The starting design is an antibody Fv that sits against the strands and adjoining loops of a bacterial BrnT family toxin, mainly through its heavy chain (HC), with little help from the light chain (LC). All structures and binding effects described here are computed estimates and await testing by experiment.

Target sequence: MHDENFEWDDGKAAENEAKHGVTFDMAREVFQDSFAIDIDDRSSAYGEDRFLIIGTVDGRLLTVAYTMRGETIRIISARSAAPYERRMYHEENKA

Starting design: VH: QITLKESGPTLVKPTQTLTLTCTFSGFSLSEAGVNVSWIRQPPGKALEWLALISHLGRPRNNPSLKSRLTVTKDTSKNQVVLTMTNMDPVDTATYYCARRKSGRGFDYWGQGTLVTVSS VL: DIQMTQSPSSLSTSVGDRVTITCRASQGIDNYLAWYQQKPGKAPKLLIYEATKLQSGVASRFSGSGSGTDFTFTISSLQPEDVATYFCQQYYGNTLTFGQGTKLEIK

Numbering runs sequentially along each chain, and residues without an HC or LC label belong to the target. In CDR-H2, HC Ser54 hydrogen-bonds to Asp38, HC His55 lies against Phe51 and hydrogen-bonds to Tyr66, and HC Leu56 rests on Phe31 and Tyr66. HC Arg58 bonds to the backbone of Phe31 and Asp33, HC Arg60 to that of Asp38, and the framework residue HC Lys66 to that of Glu92. In CDR-H3, HC Arg100 forms a salt bridge with Asp40, and HC Ser102 reaches Asp41 and Phe51. HC Ala32, in CDR-H1, meets Phe51 and Met68.

## Variant 1: HC S102D

The mutation HC S102D ranks lower than the starting design, which remains the baseline. The serine hydrogen-bonds to the Asp41 backbone and leans on Phe51, whereas the aspartate variant cannot be placed reliably. Losing a hydroxyl donor and adding negative charge near Asp40 and Asp41 could both contribute.

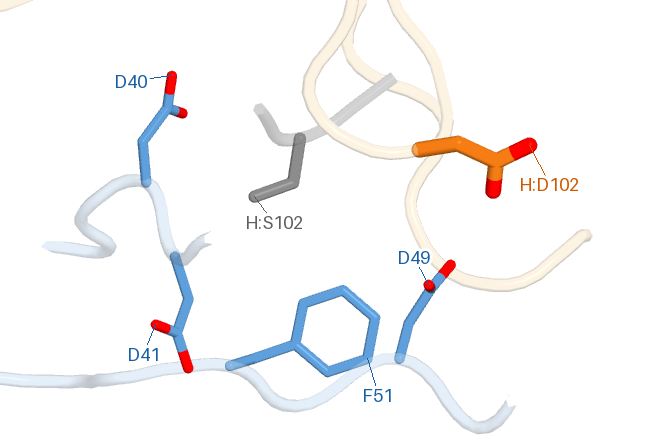
HC S102D overlaid on the earlier pose, with the old side chain gray, the new one orange, and target Asp40, Asp41, Asp49 and Phe51 blue. These views use one predicted model apiece and draw its polar contacts as dashes; a bond that most other predictions lack is treated as absent in the text.

## Variant 2: LC N94D

LC N94D, in CDR-L3, underperforms in silico. The asparagine only grazes Met88 and Glu92 on a target helix. Aspartate settles against Met88 but brings its charge close to Glu92, and the repulsion probably outweighs the closer fit.

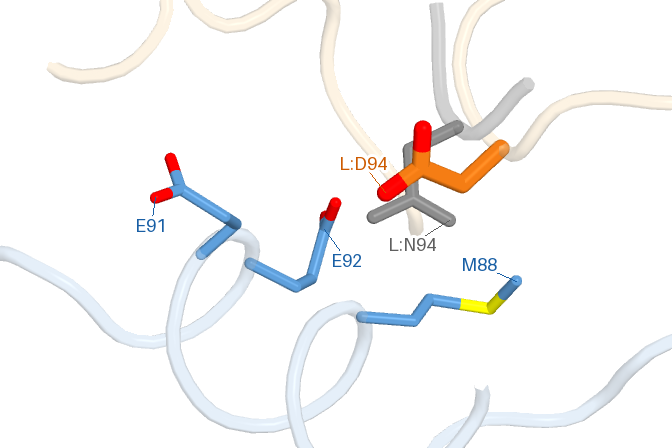
LC N94D beside target Met88, Glu91 and Glu92.

## Variant 3: HC R58E + LC Y91F

Combining HC R58E + LC Y91F is predicted to be severely damaging. In the baseline, HC Arg58 bonds to the Phe31 and Asp33 backbone, while LC Tyr91 just brushes Asp40. The variant has no dependable pose. Glutamate cannot donate the arginine's hydrogen bonds, making it the likelier cause, although neither mutation is tested alone.

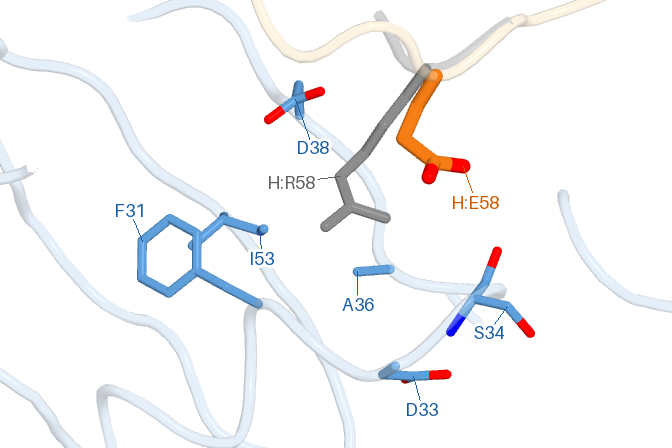
HC R58E superimposed on the earlier pose, near target Phe31, Asp33, Ala36 and Asp38.

## Variant 4: HC S54P

With HC S54P, the design scores far below the baseline. Proline removes the hydroxyl that bonds to Asp38 and restricts the backbone, which may distort CDR-H2. The modelled complex is too uncertain to assign new contacts.

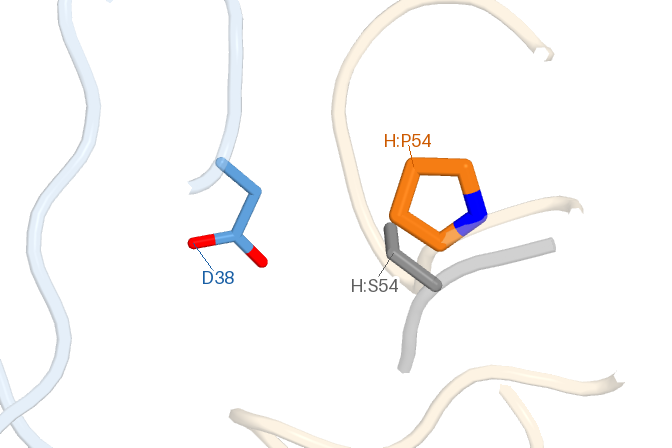
HC S54P next to target Asp38.

## Variant 5: HC H55V + HC G103H

HC H55V + HC G103H is predicted to be tolerated, ranking about level with the baseline, and is not carried forward. HC Val55 contacts Phe51 and Met68 but lacks the bond to Tyr66, and HC Ala32 loses its contacts. Where glycine skimmed Asp40, HC His103 bonds to it through the backbone and also bonds to Ser44, while LC Tyr49 meets Tyr46. The gains and losses may cancel.

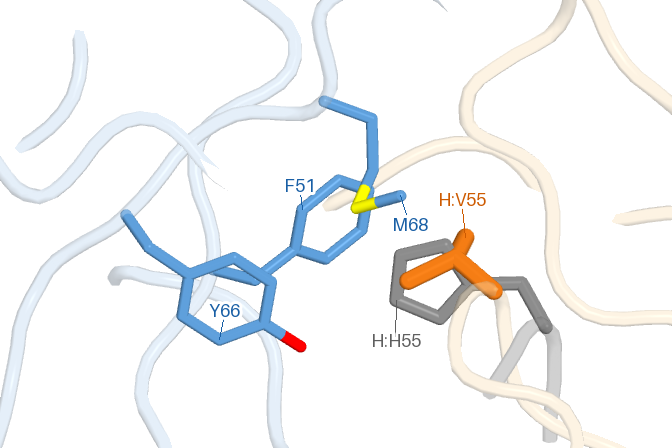
HC H55V among target Phe51, Tyr66 and Met68.

## Variant 6: HC G33F + HC G103W

The pair HC G33F + HC G103W ranks much lower. HC Gly33 in CDR-H1 and HC Gly103 in CDR-H3 make only glancing contact with Phe51 and Asp40, respectively, and their replacement leaves no trustworthy arrangement. Either aromatic side chain might crowd the interface or disturb a loop shape that glycine permits.

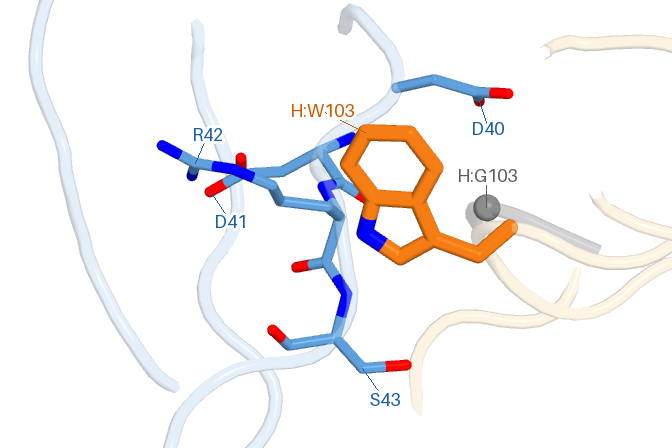
HC G103W overlaid on the earlier pose, with target Asp40, Asp41, Arg42 and Ser43.

## Variant 7: LC N94L

LC N94L is predicted to be advantageous and becomes the baseline. In place of asparagine's faint contact with Met88 and Glu92, leucine nestles against Ile37 and Met88. Together with the aspartate result, this suggests that the position suits a nonpolar side chain, which can cover these hydrophobic residues without repelling Glu92.

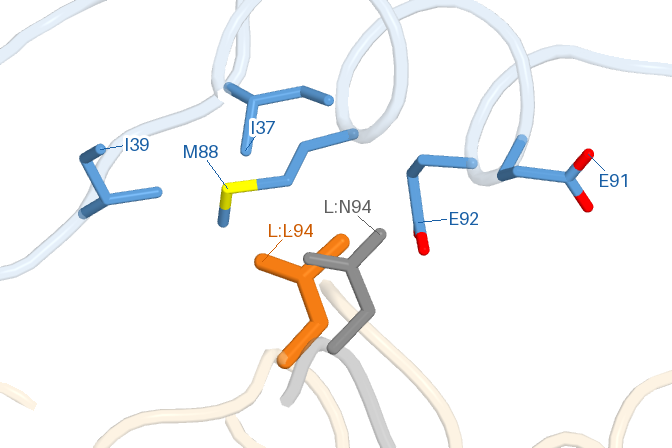
LC N94L with target Ile37, Ile39, Met88, Glu91 and Glu92.

## Variant 8: HC A32G

HC A32G outperforms the new baseline in silico and is kept alongside LC N94L. By this stage the alanine has no persistent target contact, and glycine only skirts Met68 and Gly70. Elsewhere, HC Leu56 gains contact with Asp38, Met68 and Ile73, although HC Ser54 fits less closely against Asp38 and LC Tyr32 loses a bond to the Asp41 backbone. Removing the methyl group may let HC Leu56 seat more fully.

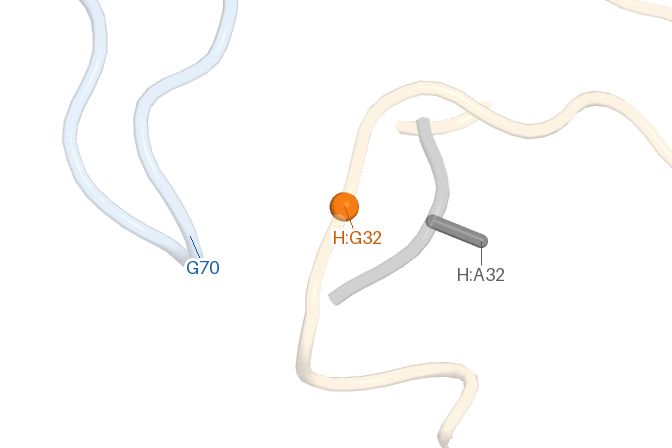
HC A32G near target Gly70.

## Variant 9: HC S54F

HC S54F scores below the baseline. Phenylalanine lies against Asp38 but cannot hydrogen-bond to it as serine does, and HC Leu56 loses contact with the same residue. A new salt bridge between HC Lys101 and Asp49 apparently fails to compensate for giving a carboxylate a nonpolar neighbor.

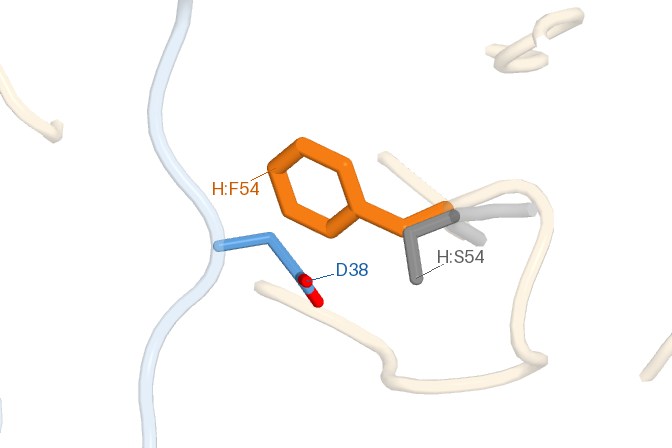
HC S54F beside target Asp38.

## Variant 10: HC H55F

The mutation HC H55F is predicted to be damaging. The phenyl ring keeps histidine's contacts with Phe51, Tyr66 and Met68, but gives up the hydrogen bond to Tyr66 and the contact with Asp38. Salt bridges appear elsewhere, including HC Arg58 with Asp38, so the decline suggests that histidine's polar ring matters here.

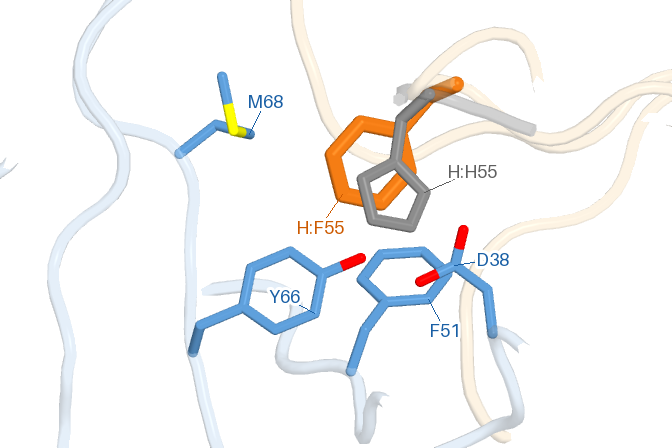
HC H55F among target Asp38, Phe51, Tyr66 and Met68.

## Variant 11: LC Y91D

LC Y91D, in CDR-L3, ranks lower. Tyrosine makes only marginal contact with Asp40, whereas aspartate forms a salt bridge with Arg42, and HC Lys66 regains its bond to the Glu92 backbone. These apparent gains do not explain the result.

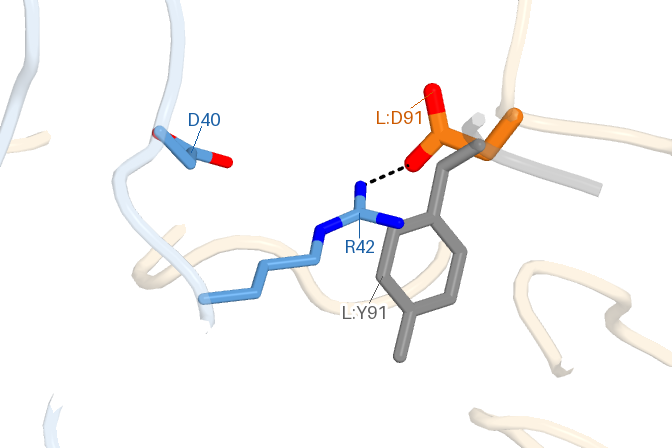
LC Y91D with target Asp40 and Arg42.

## Variant 12: HC L56H

HC L56H underperforms by a wide margin in silico. Leucine fills a largely hydrophobic patch formed by Phe31, Tyr66, Met68 and Ile73, beside Asp38. Histidine adds hydrogen bonds to Asp38 and Tyr66 but loses Ile73, and the backbone bond from LC Tyr92 to Arg42 disappears. The new bonds probably cannot repay the cost of burying a polar ring.

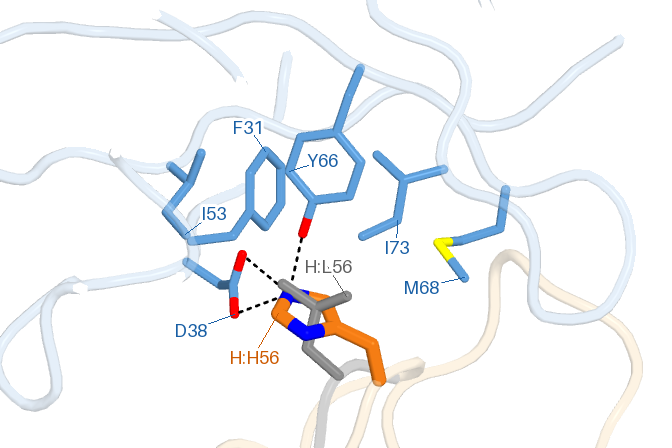
HC L56H surrounded by target Phe31, Asp38, Ile53, Tyr66, Met68 and Ile73.

## Variant 13: LC Y91N

With LC Y91N, the design scores below the baseline. Asparagine loses even tyrosine's light touch on Asp40. Although some contacts form elsewhere, HC Leu56 parts from Tyr66, Met68 and Ile73. Since aspartate also ranks lower here, the tyrosine's bulk may help hold the binding loops in position.

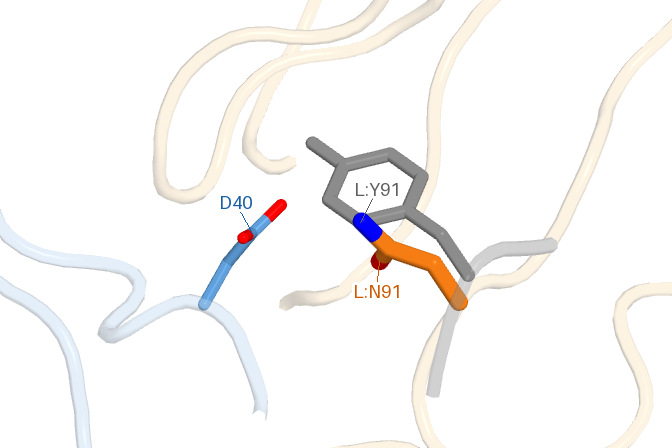
LC Y91N near target Asp40.

## Variant 14: HC G33D + HC R100K

HC G33D + HC R100K ranks higher, and both mutations join the baseline. Lysine preserves arginine's salt bridge with Asp40, and HC Ser102 gains contact with Asp49. HC Asp33 replaces a glycine that lightly touched Asp49, Phe51 and Met68, and puts a like charge near Asp49, which would normally be unfavorable. The contacts do not clearly explain the gain, and neither mutation can be credited alone.

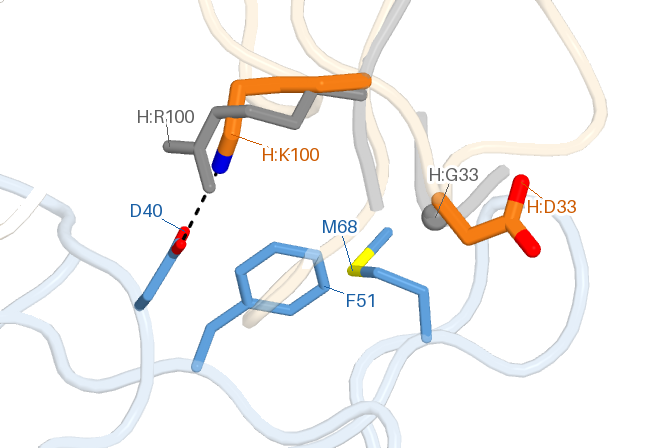
HC G33D + HC R100K with target Asp40, Phe51 and Met68.

## Variant 15: HC H55F

Repeated on the updated baseline, HC H55F is predicted to be strongly damaging. Phenylalanine again keeps the hydrophobic contacts while losing the Tyr66 hydrogen bond and the Asp38 contact. This time HC Ser102 also loses its newly acquired contact with Asp49, which may contribute to the larger penalty.

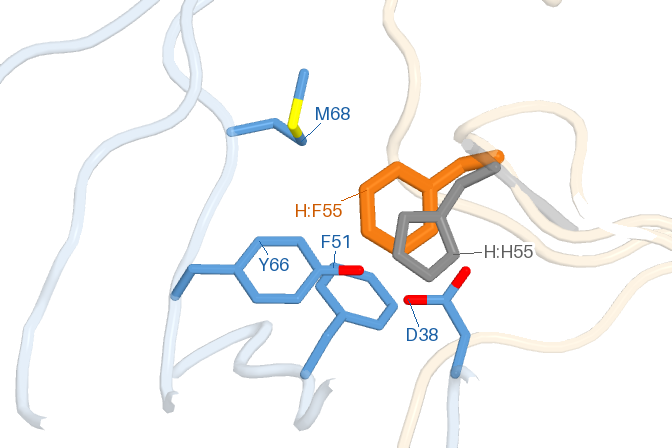
HC H55F on the updated baseline, with target Asp38, Phe51, Tyr66 and Met68.

## Variant 16: HC S54N

HC S54N scores far below the baseline. Like serine, asparagine hydrogen-bonds to Asp38, but HC His55 and HC Leu56 both lose contact with that residue, and HC Arg60 leaves Glu92. Taken with proline and phenylalanine, this suggests that the site needs a donor small enough to leave its neighbors undisturbed.

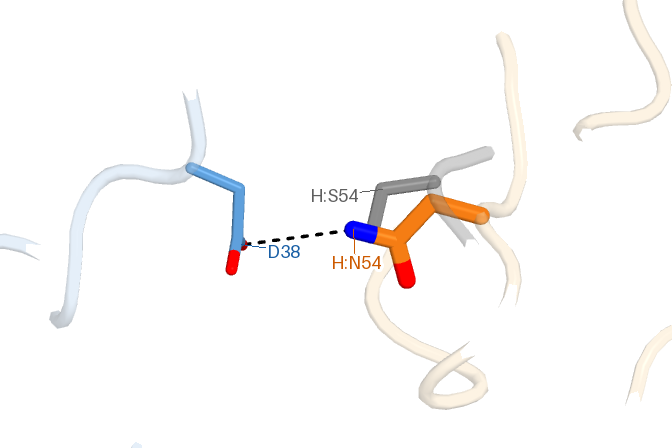
HC S54N next to target Asp38.

## The final design and what the target favors

The best design is variant 14, which carries HC A32G + HC G33D + HC R100K + LC N94L. It ranks far above the starting design, and its interface is predicted with confidence.

Final design: VH: QITLKESGPTLVKPTQTLTLTCTFSGFSLSEGDVNVSWIRQPPGKALEWLALISHLGRPRNNPSLKSRLTVTKDTSKNQVVLTMTNMDPVDTATYYCARKKSGRGFDYWGQGTLVTVSS VL: DIQMTQSPSSLSTSVGDRVTITCRASQGIDNYLAWYQQKPGKAPKLLIYEATKLQSGVASRFSGSGSGTDFTFTISSLQPEDVATYFCQQYYGLTLTFGQGTKLEIK

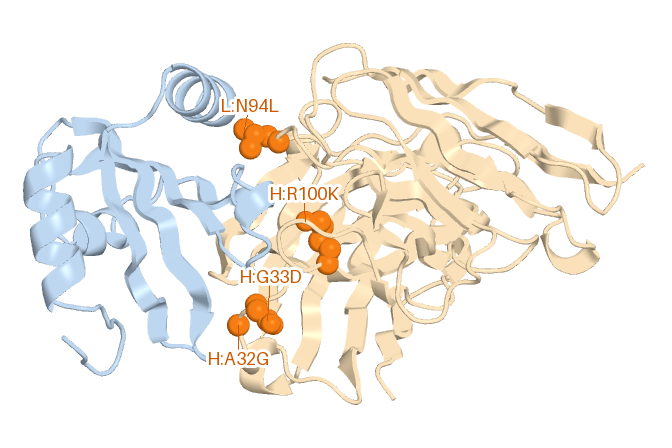
The final complex, with the target pale blue, the binder pale orange, and side chains that differ from the start as orange spheres.

The predictions favor an interface built around CDR-H2: a small hydrogen-bond donor at HC 54 for Asp38, a polar ring at HC 55 for Phe51 and Tyr66, and an aliphatic side chain at HC 56 for the hydrophobic patch. Arginines at HC 58 and HC 60 hold the target backbone, the former also pairing with Asp38. In CDR-H3, the favored arrangement has a positive charge at HC 100 facing Asp40 and a small, neutral polar residue at HC 102.

Around this core, the predictions prefer glycine at HC 32, leucine at LC 94 against Ile37 and Met88, and tyrosine at LC 91, while LC Tyr32 and LC Tyr92 engage Arg42. They argue against enlarging or rigidifying HC 54, placing phenylalanine at HC 55, putting a polar ring at HC 56, or adding large aromatics at HC 33 and HC 103 together. New negative charge generally fares poorly against this acidic surface, with HC Asp33, tested only alongside HC Lys100, as the exception. An added hydrogen bond or salt bridge is not in itself enough to improve predicted binding, particularly if it disturbs the close fit of CDR-H2.